# Designing a minibinder for a WXG100 protein

The target is a WXG100 family type VII secretion target from Bacillota.

Target sequence: MNGHVMMNSSMLKKEIMEMRQQMMKVKDSLKWMEERSAMLQEHWEGEAGTTWVNTFMEWLRMDTEHVTAMQEILDRAEQMGILLAAVEQNNIMRAQEV

Starting binder: QSAKDLLKSLAKSLKSIAKDKIQQIKEVKDPDGKDAQEAILDDLELVKNLISVIEILEKLLDADDEDIEEMEEFKEEIEELKEEIKKKLK

Modelled complex:
Amino acid sequence: MNGHVMMNSSMLKKEIMEMRQQMMKVKDSLKWMEERSAMLQEHWEGEAGTTWVNTFMEWLRMDTEHVTAMQEILDRAEQMGILLAAVEQNNIMRAQEV
Amino acid sequence: QSAKDLLKSLAKSLKSIAKDKIQQIKEVKDPDGKDAQEAILDDLELVKNLISVIEILEKLLDADDEDIEEMEEFKEEIEELKEEIKKKLK
């Protein structure tokens, strides 16, 4: 990929920051879903809507697992970006030693 | 390299999840009541934000045109579902 030839640390850092901003929106949405689930359970207990509430709770459980996995991978990508930036800086300094 | 493989695997998993979520929401026709409709809107917003993360991952992976077009189709489906549900809330 041609992007790697251009010492991708700066581009990787920018994209990670954008992903963190989007992840904040995802976490906010998950928080709203959690609050909504409590309201739904209180109002629909023992009614024909039990199937719908169960479906929504399954969505919430799956989304929680996926947000957690995304956060873990984003953390690893960020650490890779830090390491890449350190290597790039070290290469620049070695080129200047003469 | 191993991090790029990890991001590729994540993007693939998240695309499958978004596709399944959109299909599940389409199968729930005529949800009961205003609270159920608002719950579906909350989940659609989460999926939309998830798709935005997938787009960023695809940029990092230098994705081809087919993958990018697929993501735009998911966005369009999500917006259509959101508008349909918002009409019912009026």
């Amino acid at each position: 990929m041609n992007g790697h030839v251009m010492m991708n640390s700066s581009m990787l850092k920018k994209e990670i920051m954008e992903m963190r901003q989007q992840m904040m929106k995802v976490k906010d949405s998950l928080k709203w879903m959690e609050e909504r689930s409590a309201m739904l359970q209180e109002h629909w207990e023992g009614e024909a809507g039990t199937t719908w509430v169960n479906t929504f709770m399954e969505w919430l459980r799956m989304d929680t697992e996926h947000v957690t996995a995304m956060q873990e991978i984003l953390d690893r990508a960020e650490q890779m970006g830090i390491l890449l930036a350190a290597v790039e800086q070290n290469n620049i300094m070695r080129a200047q030693e003469v | 390299q191993s991090a790029k493989d990890l991001l590729k695997s994540l993007a693939k998993s998240l695309k499958s999840i978004a596709k399944d979520k959109i299909q599940q929401i389409k199968e729930v026709k005529d949800p009961d009541g205003k609270d159920a409709q608002e719950a579906i809107l909350d989940d659609l917003e989460l999926v939309k934000n998830l798709i935005s993360v997938i787009e960023i991952l695809e940029k990092l992976l230098d994705a081809d045109d087919e993958d990018i077009e697929e993501m735009e189709e998911f966005k369009e489906e999500i917006e259509e579902l959101k508008e349909e549900i918002k009409k019912k809330l009026k």

All structures and outcomes here are computed predictions, untested by experiment.

## The binder's two helices

Does A3V raise, lower or preserve predicted binding? It raises it, and becomes the baseline. The starting design has no reliable pose, whereas Val3, in helix 1, settles against target Leu12 and Met80. Its larger hydrophobic side chain may help anchor this end of the helix.

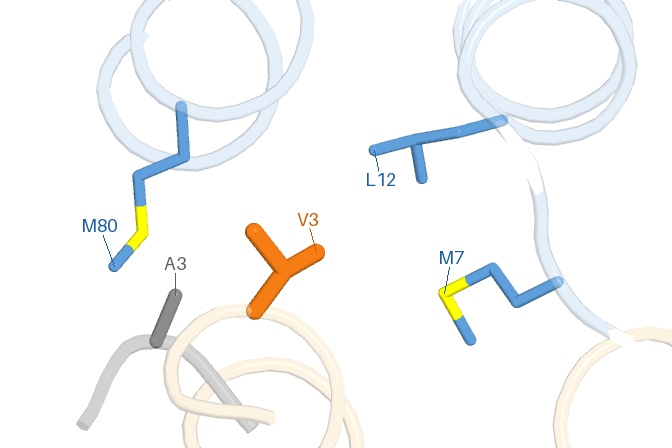
A3V near target Met7, Leu12 and Met80, with the old side chain gray, the new one orange and target residues blue. Only one of the repeated predictions is pictured each time, with dashes for its possible hydrogen bonds; the description keeps to bonds found in a majority of the models.

Should we expect L14F, I17S and N49G together to boost binding? No, expect a steep decline, with no dependable pose. In helix 1, Leu14 rests on target Met70 and Ile17 on target His66. In helix 2, Asn49 hydrogen-bonds to target Ser29 and the Lys25 backbone. Any of the three changes could be responsible.

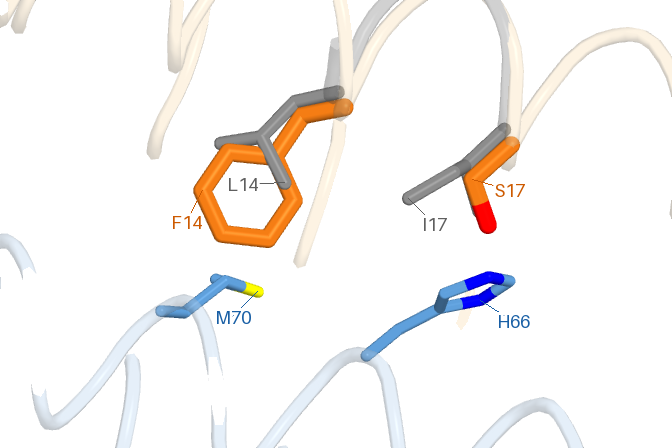
L14F and I17S laid onto the earlier pose, beside target His66 and Met70.

## Around the target's Phe56

Is there any binding benefit from A39M? Yes, a predicted benefit, and it joins the baseline. Ala39, in helix 2, touches target Arg36 and Phe56. Methionine keeps Phe56 and reaches Ser37, Leu40 and Trp52, probably filling hydrophobic space that alanine leaves open. Binder Asp35 also gains a salt bridge to target Arg36.

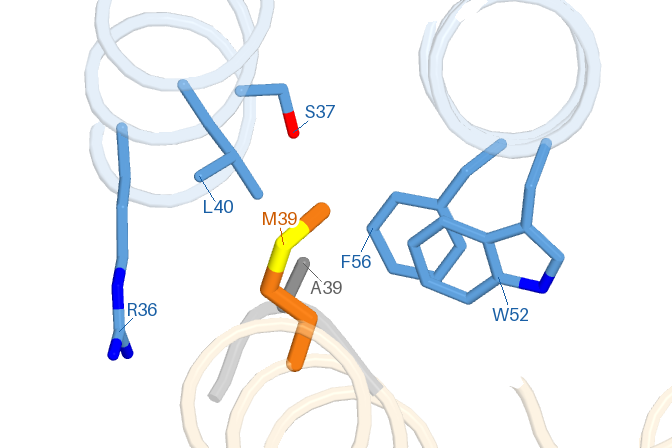
A39M among target Arg36, Ser37, Leu40, Trp52 and Phe56.

Would you expect Q24Y with P31S to destabilise the complex? Yes, it is likely much less stable. Gln24, in helix 1, touches target Trp59, and tyrosine adds Thr55 and Phe56. In the binder's loop, Ser31 replaces proline's packing on target Trp52 with a hydrogen bond. A few contacts come and go elsewhere, but nothing clearly explains so large a drop.

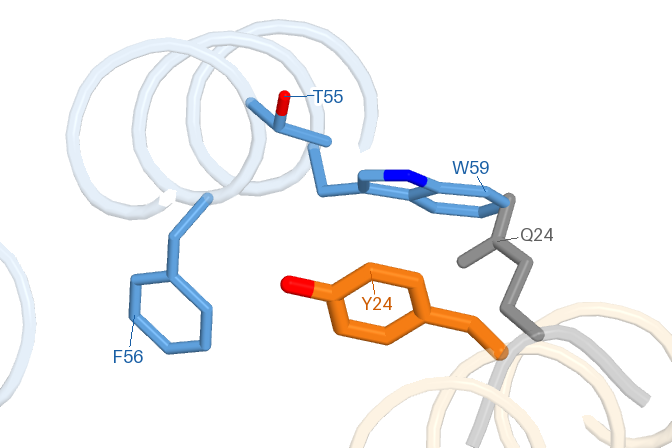
Q24Y beside target Thr55, Phe56 and Trp59.

## The helix ends and the face between them

Does S2K with L60F undermine what the baseline does well? Yes, severely: the prediction no longer places the binder reliably. Ser2, near the binder's start, only grazes target Met80, while Leu60, in helix 2, lies against target Met11 and Glu15. A rigid ring might fit poorly there, but the lysine cannot be ruled out.

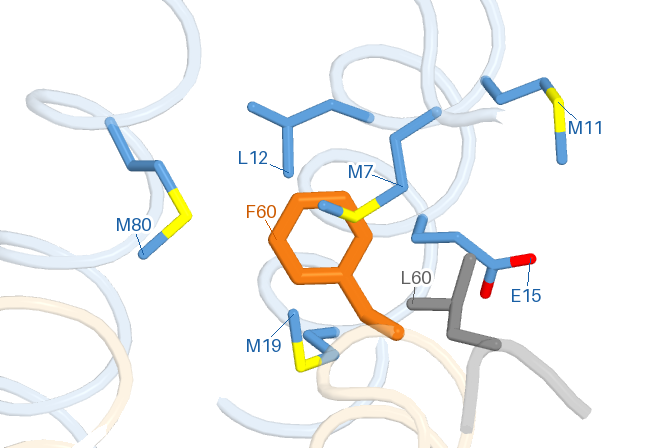
L60F near target Met7, Met11, Leu12, Glu15, Met19 and Met80.

Does L6K with L46F raise, lower or preserve predicted binding? It lowers it sharply, leaving the pose uncertain. Leu6, in helix 1, contacts target Arg76 and Met80, and Leu46, in helix 2, meets target Val26, Leu30 and Met33. Lysine brings a positive charge near an arginine and phenylalanine adds bulk, so either could hurt.

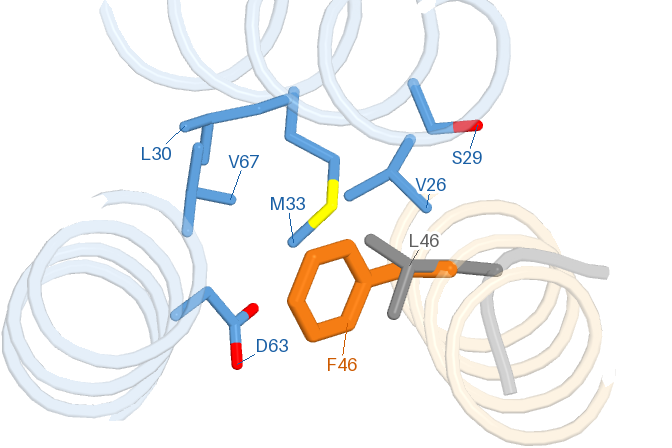
L46F amid target Val26, Ser29, Leu30, Met33, Asp63 and Val67.

Should we expect K21S, M39V and I56M to boost binding? No, expect a large decline and no settled pose. Serine cannot make the salt bridge from helix 1's Lys21 to target Asp63, and valine lacks Met39's reach toward target Leu40 and Trp52. Ile56, in helix 2, contacts target Glu15, Glu18 and Met19. The three effects cannot be separated.

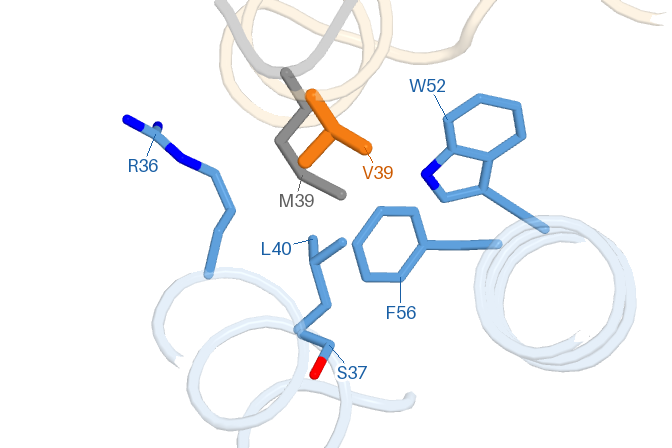
M39V near target Arg36, Ser37, Leu40, Trp52 and Phe56.

Is there any binding benefit from L6F alone? None. It is a major predicted liability, and the binder loses its defined position. Phenylalanine is hydrophobic too, which suggests that Leu6's spot against target Arg76 and Met80 is selective about size and shape.

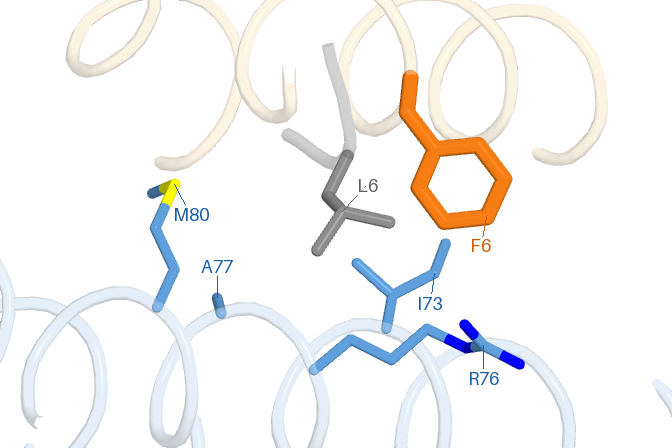
L6F beside target Ile73, Arg76, Ala77 and Met80.

Would you expect L57W to destabilise the complex? Yes, it is likely destabilised a great deal. Leu57, in helix 2, sits on target Met19. Tryptophan adds target Ile73, but the binder shifts. Despite new contacts along helix 2, its Val3, Leu10 and Ser13 lose target Leu12, Leu74 and Met70, respectively. The large ring seems to push helix 1 out of place.

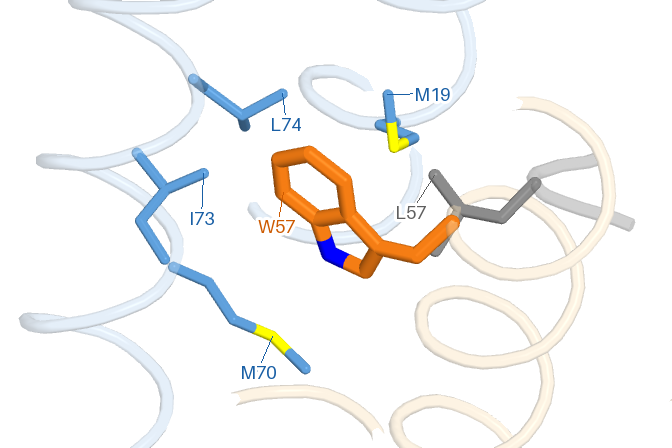
L57W among target Met19, Met70, Ile73 and Leu74.

Does K59L undermine the baseline's strengths? Yes, badly, with no trustworthy pose predicted. Lys59, in helix 2, forms a salt bridge with target Glu15. Leucine cannot pair with that charge, which may explain the loss.

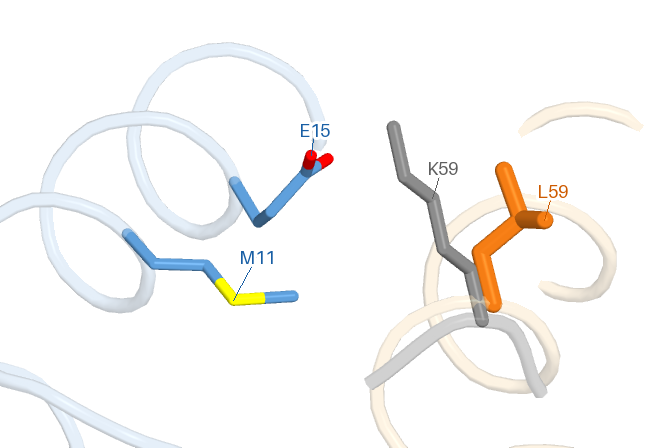
K59L beside target Met11 and Glu15.

## The central face and its edges

Does L46I raise, lower or preserve predicted binding? It roughly preserves it, and the baseline keeps leucine. Isoleucine holds on to target Leu30 and Met33 while trading Val26 for Ser29. This patch apparently accepts either of these equally sized hydrophobic side chains.

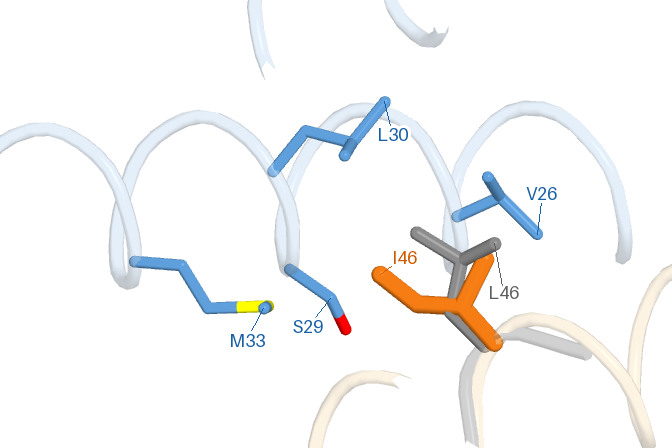
L46I against target Val26, Ser29, Leu30 and Met33.

Should we expect Q24Y on its own to boost binding? No, expect a steep decline. Gln24 leans on target Trp59, while the tyrosine version finds no convincing pose. Tyrosine is therefore enough to harm this baseline without P31S, though the contacts do not say why.

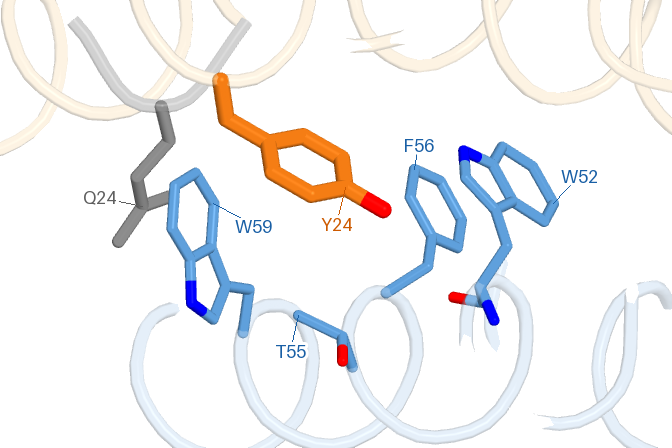
Q24Y near target Trp52, Thr55, Phe56 and Trp59.

Is there any binding benefit from D43N with L60W? None. The pair is a serious predicted liability and leaves the pose unresolved. Asp43, in helix 2, touches target Phe56 and lies near target Asp63, so asparagine could ease a charge repulsion. Tryptophan may crowd Leu60's place by target Met11 and Glu15. Both designs with a ring at 60 fare poorly, but neither isolates it.

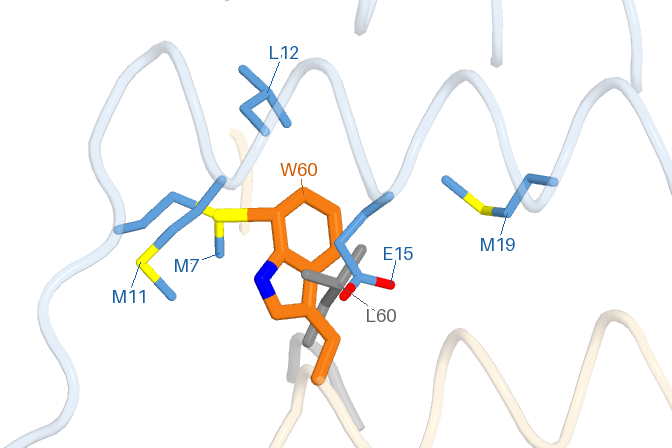
L60W near target Met7, Met11, Leu12, Glu15 and Met19.

## The target's tryptophans

Would you expect I17S, A36F and I54V to destabilise the complex? No, it is likely stabilised, and all three enter the baseline. In helix 2, Ala36 touches only target Trp52, whereas phenylalanine also reaches Leu40, Trp44 and Phe56. Val54 meets target Met70, where isoleucine had no steady partner. Ser17 merely brushes target Met62 and His66, giving up isoleucine's packing on the latter. Filling the aromatic patch is a plausible source of the gain, though no change is tested alone.

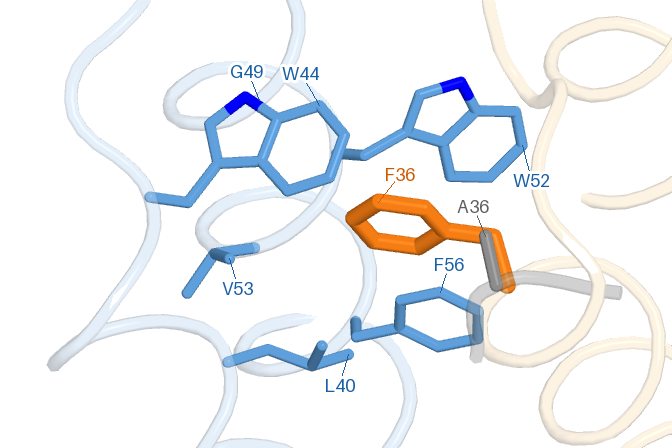
A36F among target Leu40, Trp44, Gly49, Trp52, Val53 and Phe56.

Does G33D undermine what the baseline does well? No, it keeps pace in the prediction, and glycine stays. Gly33, in the binder's loop, has no consistent target contact. Aspartate packs against target Trp44 and hydrogen-bonds to it, but the cost of drawing a charge away from water may offset that.

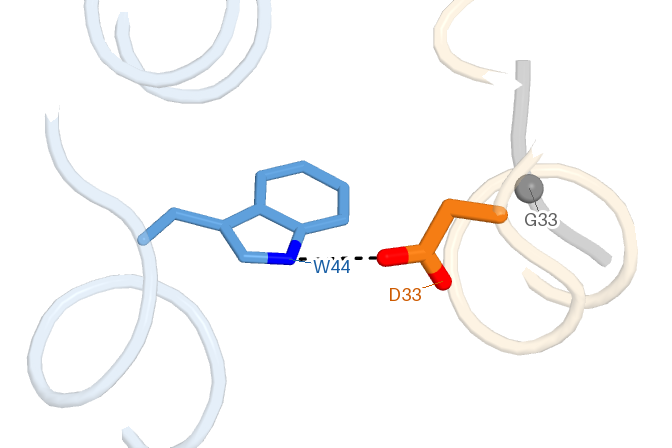
G33D beside target Trp44.

Does Q24F with I56G raise, lower or preserve predicted binding? It raises it, and both changes are kept. Gln24's hydrogen bond to target Trp59 gives way to phenylalanine packing on Trp52, Thr55 and Trp59. Gly56 retains only a trace of isoleucine's contact with target Met19, while binder Val53 gains target Met23. Phenylalanine may suit this surface because it lacks tyrosine's hydroxyl, but the baseline has changed since Q24Y, and I56G could contribute.

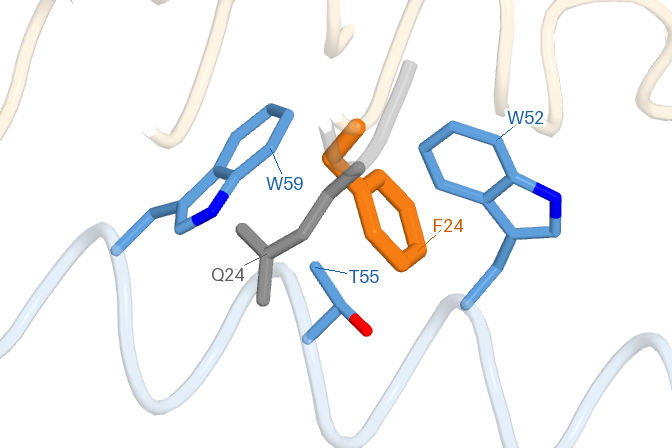
Q24F against target Trp52, Thr55 and Trp59.

## The whole interface

The best design carries A3V, I17S, Q24F, A36F, A39M, I54V and I56G. It has a confidently modelled interface and is predicted to bind far better than the start.

Final binder: QSVKDLLKSLAKSLKSSAKDKIQFIKEVKDPDGKDFQEMILDDLELVKNLISVVEGLEKLLDADDEDIEEMEEFKEEIEELKEEIKKKLK

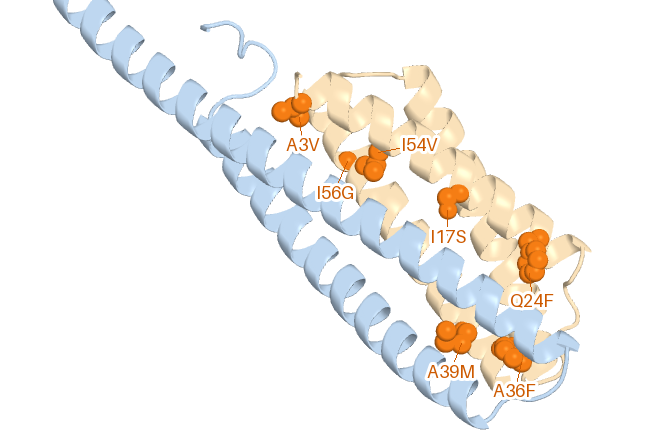
The final complex, with the target pale blue, the binder pale orange and side chains that differ from the start as orange spheres.

The predictions favor large hydrophobic side chains around the target's Trp52, Phe56 and Trp59, supplied by binder Phe24, Phe36 and Met39. Of these, only Met39 shows its benefit as a single change.

Elsewhere they favor medium-sized aliphatic residues. Binder Val3, Leu6, Leu7, Leu10 and Leu14 follow the target helix from Ala77 to His66. Binder Leu46, Leu50, Val53, Leu57 and Leu60 cover the target from Met33 to Met7, with isoleucine also tolerated at 46. Complementary charges complete the fit: binder Lys21 pairs with target Asp63, and binder Asp35 and Glu38 with target Arg36. Lys59 also looks worth keeping, although its salt bridge to target Glu15 appears only in an earlier model.

The predictions argue against phenylalanine at binder position 6, tyrosine at 24, tryptophan at 57 and leucine at 59, and less certainly against rings at 14, 46 and 60.